# Designing a minibinder against an FHA domain-containing protein

The target is an FHA domain-containing protein from Paenibacillaceae.

Target sequence: MSLPSQLVVIRGFPFDGGSTFRLLQSSTLLGRKDGSWEPDIAFDNVYVSRKQASISFENDHYYIMDLDSKHGTEVNGQRLMPFVPTILAASDSISFARGMVALVFSPVNLEETLDFKPLFLQGSTPLEEDPVRQIIWIHGRSFHFSEKEYRCLELLLRKERQFVGKDEIIRYVWPERPADPLLPSVSSEEINSLLYRIRKKTNHAVTIENIRGKGYILKLLPPQQTESQAPAHSRC

Starting binder sequence: MNEEFPSDEEFNEFKELVKDILKEELGYDFDFEDPELQDLVYDAGYAHYLYKNGKISEEEALSMVRRFVRYWIADNR

A model of the two together, with the target as the first chain:
Amino acid sequence: MSLPSQLVVIRGFPFDGGSTFRLLQSSTLLGRKDGSWEPDIAFDNVYVSRKQASISFENDHYYIMDLDSKHGTEVNGQRLMPFVPTILAASDSISFARGMVALVFSPVNLEETLDFKPLFLQGSTPLEEDPVRQIIWIHGRSFHFSEKEYRCLELLLRKERQFVGKDEIIRYVWPERPADPLLPSVSSEEINSLLYRIRKKTNHAVTIENIRGKGYILKLLPPQQTESQAPAHSRC
Amino acid sequence: MNEEFPSDEEFNEFKELVKDILKEELGYDFDFEDPELQDLVYDAGYAHYLYKNGKISEEEALSMVRRFVRYWIADNR
Repeated sequence: MSLPSQLVVIRGFPFDGGSTFRLLQSSTLLGRKDGSWEPDIAFDNVYVSRKQASISFENDHYYIMDLDSKHGTEVNGQRLMPFVPTILAASDSISFARGMVALVFSPVNLEETLDFKPLFLQGSTPLEEDPVRQIIWIHGRSFHFSEKEYRCLELLLRKERQFVGKDEIIRYVWPERPADPLLPSVSSEEINSLLYRIRKKTNHAVTIENIRGKGYILKLLPPQQTESQAPAHSRC
Repeated sequence: MNEEFPSDEEFNEFKELVKDILKEELGYDFDFEDPELQDLVYDAGYAHYLYKNGKISEEEALSMVRRFVRYWIADNR
């Protein structure tokens, strides 16, 4: 008897962050309820389609399929082709409605903690994201990122104020490198360049603290900090 | 204070090195406005920043740019 995998809600009204749904059926429908009809997992958000996506279990694997939703379905920041099943892997991020609904796929064999702090679960809306355009809004100001910058910042923001090891960054930002032995290992200079670029692009809206030899901790700064304002345009 | 990003003019030599290496290795002329090159151009900017702020020599920075190009080629072939 195998234990079913689950979805962890990062954000998705009416469910609190950290809510879980065990995938007990061979096919699970996600979407928005409509009158007396509702999907198996029903979000109360007008930007979620009534039939948004399905998750199926077949041949010992879970697959997700977008059901031609109005705003699309994304897995790890990549928009799905409608009606094309995509295999789900451990810790995959799933989002609907341009990030207003965010879920994590958690197979039974993973012992990952659920203390994940998503962008909206921090009690307010200082952050929004658009993985298709690789844009993150921080306190209403938009920042556009390259694919690797976006993935790195997304990971660090999801784990705000928590330690993120170098190995975790490498697996998430450069998934191709560990999977292909013909590719070079990720160097410290590549990680350092990536973090430097993120700091410069965000214009210090975040801090990324280096935990020597181990990893990093990101902290989101409050908006409009007067003591941290540098006279960037001053020529004095 | 010395964490300012370089302007386009300040690191044009590093950008041209990227372009020269890519043409030599892949046989194509690349447009730096191409989204495919965005990470690599920014990596060259990082190498230039380290050089201009005295963290590494010019020779070390140019070697770093060559390594960034090699990493990019490996990731995008």

All structures and changes in binding described here are computed predictions, with no measurement to confirm them.

## Helix 3 and the target's E189 and E190

The first mutant carries Y71→R in the binder's helix 3, where the tyrosine lies against the target's E189 and E190 and hydrogen-bonds to E189. It underperforms by a wide margin in silico, so the starting design remains the template, the best design so far and the basis for each comparison. No reliable bound arrangement emerges. Arginine might seem a natural partner for glutamates, but its long, charged side chain may fit poorly at a spot that is also near the target's R177.

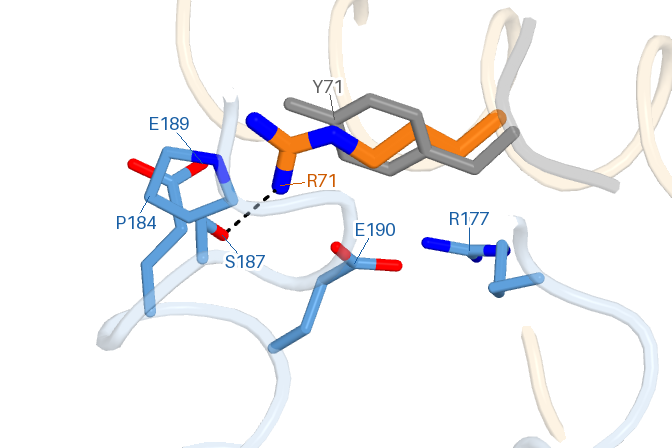
Y71→R near target R177, P184, S187, E189 and E190, with the old side chain in gray, the new one in orange and target residues in blue. The close-ups each come from a single predicted structure, whose polar contacts are dashed; some don't hold up in repeat predictions, and the text doesn't count them.

R67→M changes a helix 3 arginine that forms a salt bridge with the target's E189. The edit is predicted to weaken binding greatly, and the binder can no longer be placed with confidence. Methionine is long and flexible like arginine but uncharged, which points to the missing charge pair as the likely cause.

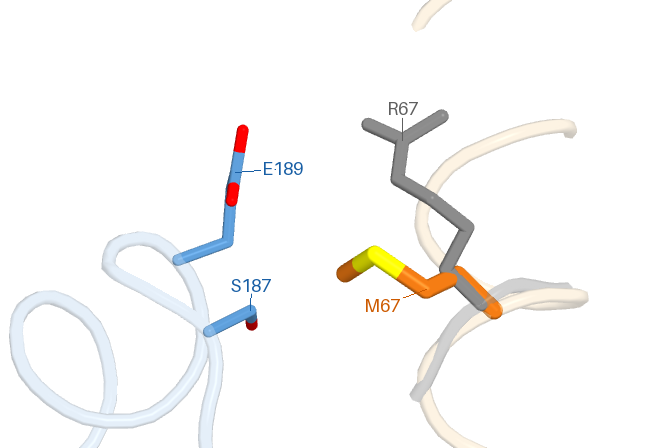
R67→M beside target S187 and E189.

Y71→A removes both the ring that rests on the target's E189 and E190 and the hydroxyl that bonds to E189. The predicted effect is roughly neutral, and the template is unchanged. The binder shifts, the alanine only grazes target R177 and E190, and binder A74 leaves target P184. The tyrosine thus appears dispensable here, suggesting that the trouble with Y71→R lies in what arginine introduces.

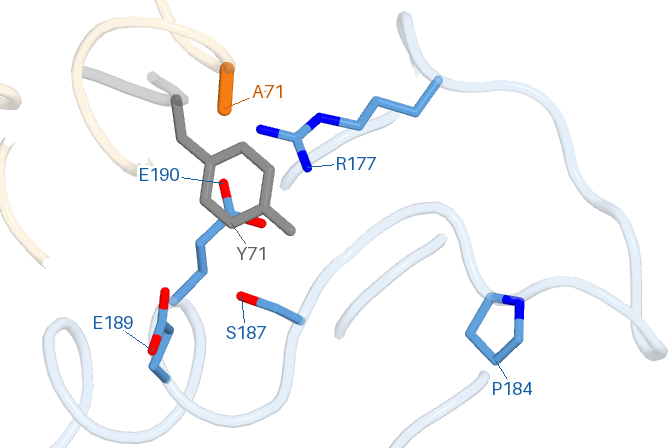
Y71→A with target R177, P184, S187, E189 and E190.

## Helix 2 and the surface around the target's R197

D43→T + Y46→L alters neighbouring turns of the binder's helix 2. D43 hydrogen-bonds to the target's S193 and forms a salt bridge with its R197, while Y46 lies across target N192, S193 and Y196. The modelled interface deteriorates severely, leaving no dependable picture of the complex. Threonine lacks the charge and leucine the broad ring; either loss could be responsible, and the pair does not separate them.

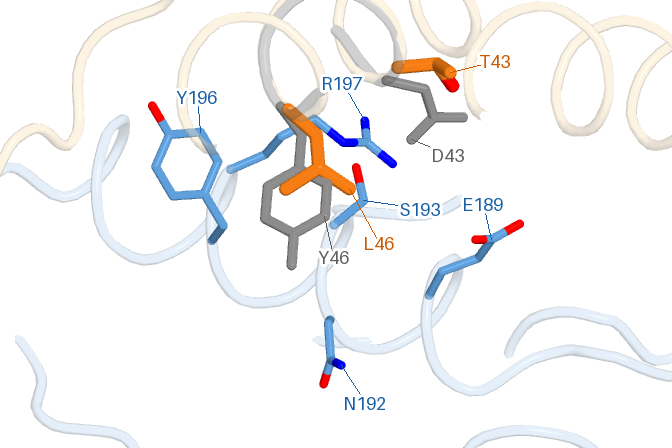
D43→T + Y46→L laid onto the template's pose, with target E189, N192, S193, Y196 and R197.

Y42→D replaces a helix 2 tyrosine that leans on the target's R197 and K201. This mutant outperforms the template in silico and takes its place. The aspartate still touches R197, though it also sits near the like charge of target E149. Elsewhere, binder R67 settles against target E189 and binder A74 loses touch with target P184. An acid plausibly suits the positive surroundings of R197 and K201, even without forming a salt bridge.

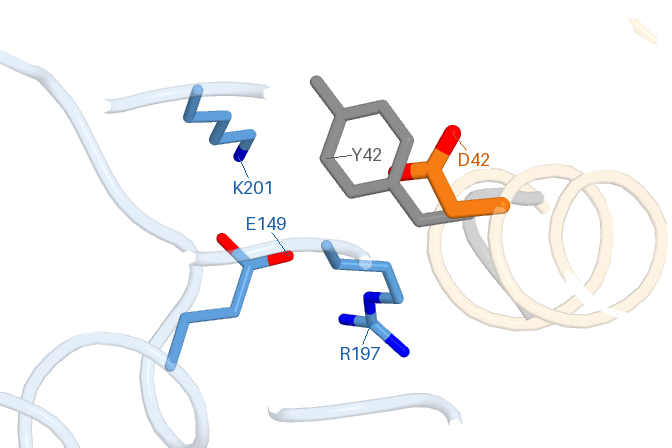
Y42→D among target E149, R197 and K201.

Y49→I + D75→Y involves both contacting helices. Binder Y49 rests on the target's Y196, while binder D75 pairs with target R177 close to the acidic E176 and E190. The predicted effect is strongly negative, and the binder's position becomes uncertain. Removing an aromatic contact, putting a bulky ring in place of a salt bridge, or both could account for it.

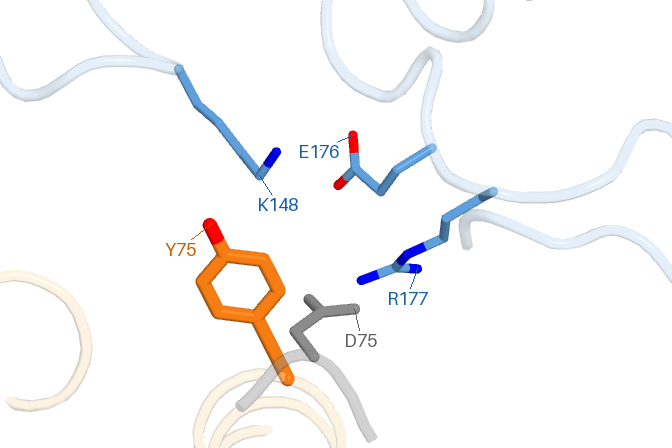
D75→Y laid onto the template's pose, with target K148, E176 and R177.

## Helix 3 and the margins of the interface

R67→L puts a branched hydrocarbon where the arginine both touches the target's E189 and pairs with its charge. The mutant underperforms in silico. Leucine makes no lasting target contact, and the binder shifts so that its M64 meets E189 while its Y71 lets go of that residue. As with methionine, a nonpolar side chain seems unable to stand in for the salt bridge.

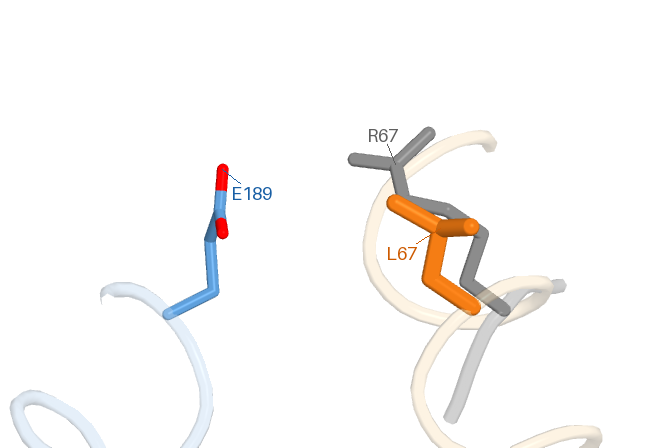
R67→L beside target E189.

A74→L enlarges a residue near the end of helix 3 that has no consistent target contact in the template. The modelled interface improves, and L74 joins D42 in the new template. The leucine reaches P184 in a target loop, and binder D75 regains a salt bridge with target K148 that the starting design also has. The longer nonpolar side chain probably spans a gap to the proline ring that alanine cannot reliably close.

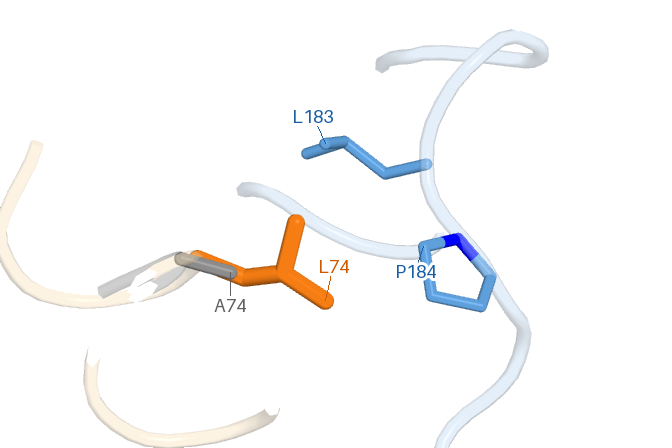
A74→L near target L183 and P184, with the old binder laid onto the new pose.

P35→D + R77→K changes a proline in helix 2 and the binder's C-terminal arginine, neither of which steadily touches the target. Together they are predicted to weaken binding. The new residues also stay out of contact, yet the binder shifts on the target. Direct contacts do not explain this result.

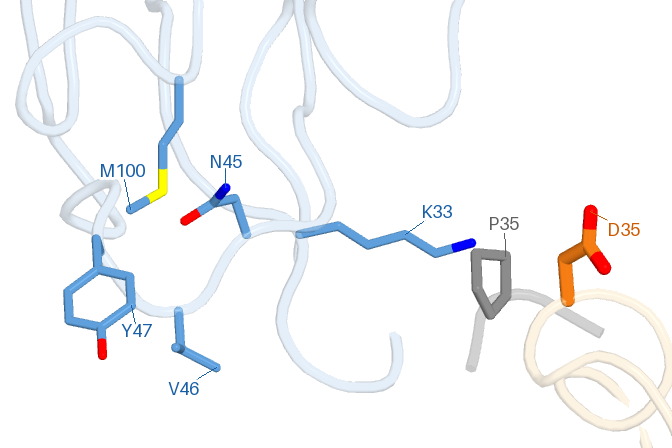
P35→D with target K33, N45, V46, Y47 and M100.

R67→Y sets an aromatic ring in place of the arginine that lies along the target's E189 and forms a salt bridge with it. The modelled interface deteriorates sharply, with no trustworthy placement of the binder. Tyrosine can donate a hydrogen bond but has no positive charge, the likely shortcoming it shares with methionine and leucine.

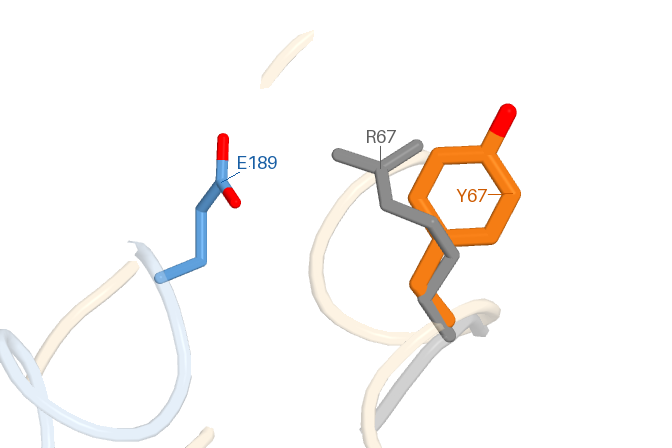
R67→Y beside target E189.

F68→Y + D75→E makes two conservative edits in helix 3. F68 sits against the target's E189, E190 and S193, and D75 forms salt bridges with target K148 and R177. The predicted effect is large and negative. Even so, Y68 gains a hydrogen bond to the E189 backbone while leaving E190, E75 keeps the salt bridges and bonds to target W174, and binder F5 reaches target R199. The cost may come from burying the new hydroxyl, or from placing E75 near target E176 as well as E190. Added hydrogen bonds need not make a better interface.

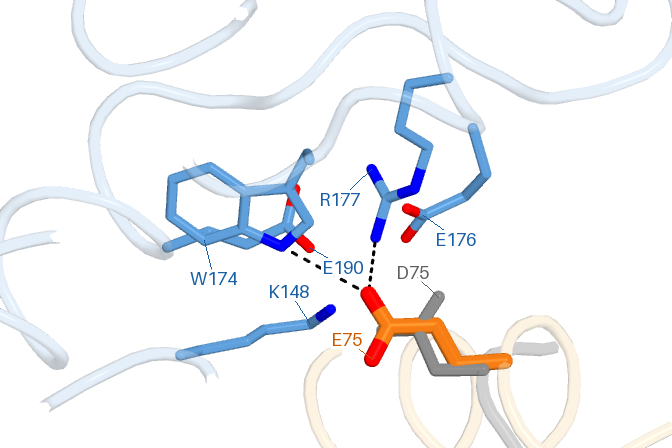
D75→E among target K148, W174, E176, R177 and E190.

## The binder's loops and nearby helix positions

F5→Y + F30→V changes two loop residues of the binder. F5 nestles against the target's Y196 and K200, whereas F30 has no regular partner on the target. The pair is predicted to strengthen binding, and both edits enter the template. Y5 keeps the old contacts and also touches and hydrogen-bonds to target H204, while V30 stays out of contact. The new bond is a plausible explanation, but neither edit is tested alone.

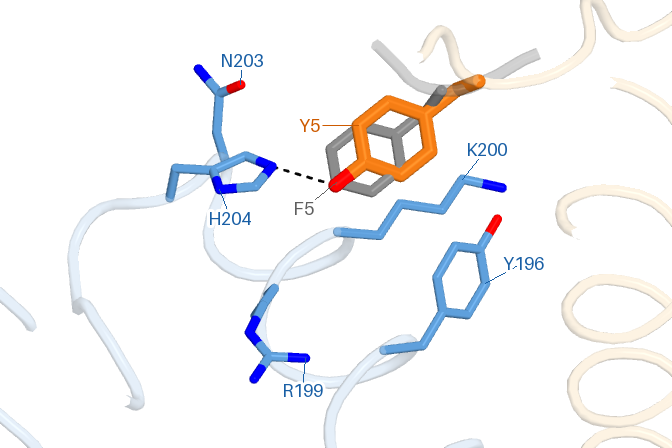
F5→Y with target Y196, R199, K200, N203 and H204.

D42→Q puts a neutral amide in place of the helix 2 aspartate, which touches the target's R197 and lies near its E149. This mutant underperforms the template in silico. Glutamine still touches R197 and removes the like-charge pairing with E149, but binder D75 now lies close to target E176, and binder Y71 loses a hydrogen bond it makes to target S187 in the template. With both tyrosine and glutamine trailing aspartate, negative charge at this position seems worth the nearby repulsion.

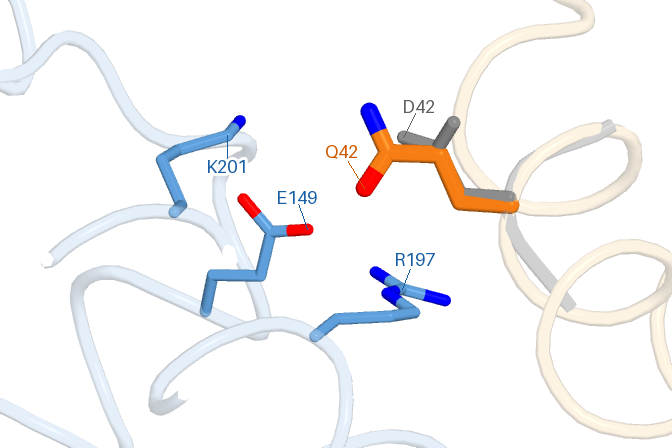
D42→Q among target E149, R197 and K201.

Y5→H + M64→E replaces the loop tyrosine that contacts the target's Y196, K200 and H204, along with a helix 3 methionine that just brushes target E189. Binding is predicted to weaken drastically, and the modelled complex is too uncertain to read contacts from. The smaller histidine may cover its patch less well, and the glutamate may be repelled by E189, but their shares of the loss are unknown.

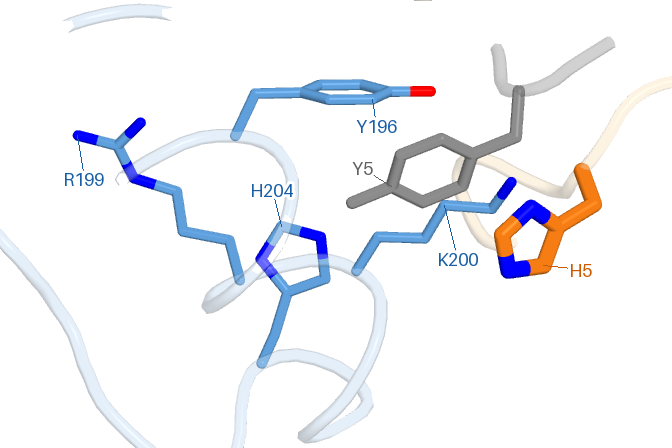
Y5→H laid onto the template's pose, with target Y196, R199, K200 and H204.

## The aromatic side chains of helices 2 and 3

M64→I + F68→L exchanges hydrophobic residues in helix 3, where M64 skims the target's E189 and F68 covers its E189, E190 and S193. The modelled interface deteriorates badly, and no convincing bound position remains. Since both positions stay nonpolar, shape probably matters: leucine lacks the flat face of phenylalanine, and the branched isoleucine may sit less easily in the helix.

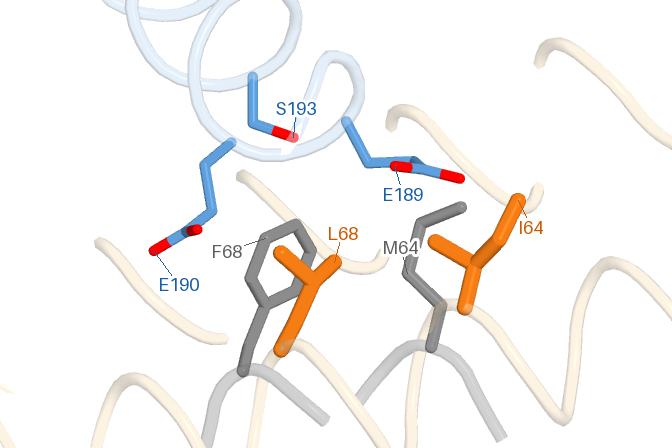
M64→I + F68→L facing target E189, E190 and S193.

Y49→K replaces the helix 2 tyrosine that rests on the target's Y196. The mutant underperforms heavily in silico. Lysine still touches Y196, binder E3 reaches target H204, and binder D42 gains a salt bridge with target K200. Meanwhile, binder Y71 loses its bond to target S187 and binder D75 approaches target E176. A flexible, charged chain is probably a poor substitute for contact between aromatic rings, especially on a basic stretch of the target.

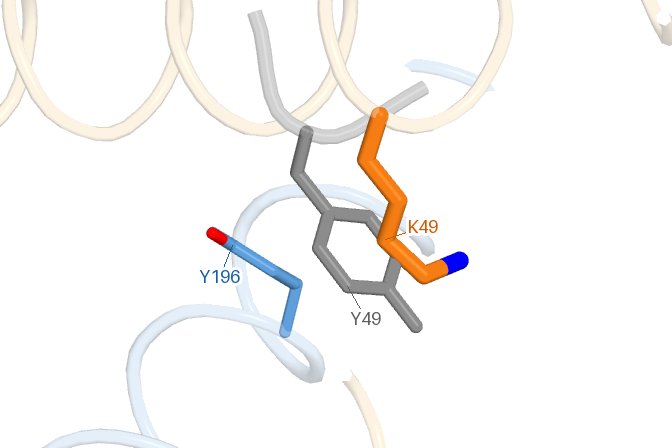
Y49→K against target Y196.

Y71→H puts a smaller ring where the tyrosine lies on the target's E189 and E190 and hydrogen-bonds to its S187 and E189. The predicted effect is negative. Histidine instead touches target P184 and E190 and bonds to E190. Because alanine is tolerated in the starting design, lost tyrosine contacts may not be the whole reason; histidine may bring a polar mismatch of its own, or this template may depend more on the tyrosine.

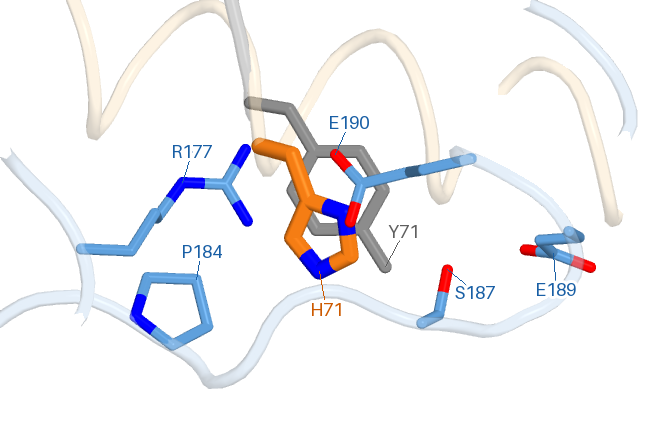
Y71→H with target R177, P184, S187, E189 and E190.

F68→Y, now on its own, adds a hydroxyl to the ring that covers the target's E189, E190 and S193. The modelled interface deteriorates. Tyrosine again bonds to the E189 backbone and stays against E189 and S193 while losing E190, so the bond apparently does not repay the altered fit. The loss is smaller than with F68→Y + D75→E, hinting that D75→E has its own cost, although the templates differ.

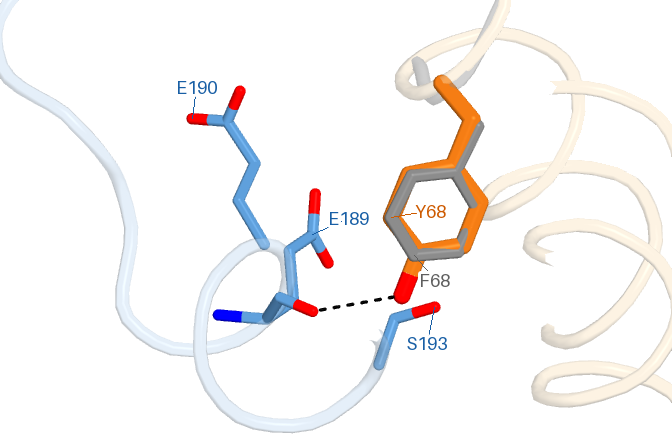
F68→Y facing target E189, E190 and S193.

## The interface as a whole

The best design of the series carries F5→Y + F30→V + Y42→D + A74→L. It far outperforms the starting design in silico, and its interface is predicted with confidence.

Final binder sequence: MNEEYPSDEEFNEFKELVKDILKEELGYDVDFEDPELQDLVDDAGYAHYLYKNGKISEEEALSMVRRFVRYWILDNR

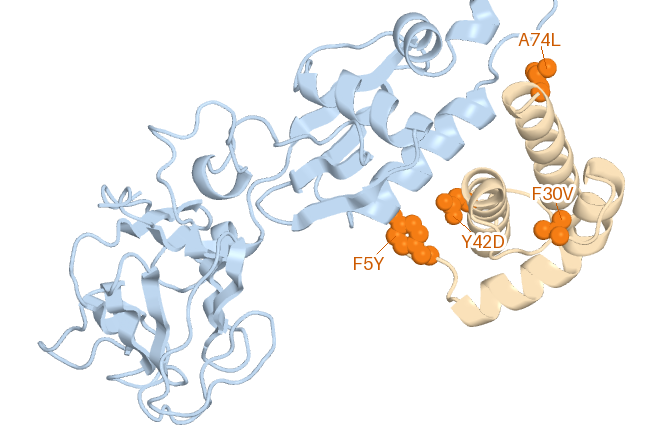
The final complex, with the target in pale blue, the binder in pale orange and the side chains that differ from the start as orange spheres.

The predictions favor a binder whose charges complement the target's. On helix 3, that means arginine at position 67 facing target E189, and aspartate at 75 pairing with target K148 and R177. On helix 2, the acidic D39, D42 and D43 gather around target R197. Single edits support the choices at 67 and 42, whereas 43 and 75 change only alongside other positions, and the case for D39 rests on its modelled contacts.

Around these charges, the predictions favor well-fitted rings: binder F68 over target E189, E190 and S193, and binder Y49 against target Y196. Binder Y46 and Y5 also meet Y196, with Y5 bonding to target H204, though their evidence comes from paired edits. At binder position 74, leucine is preferred to alanine, and in the final design it touches target R177, L183 and P184.

The predictions argue against neutral replacements at binder positions 67 and 42, lysine at 49, and arginine or histidine at 71, where tyrosine serves and alanine is tolerated in the starting design. At 68 they favor keeping the plain phenylalanine ring, even when a hydroxyl offers an extra hydrogen bond.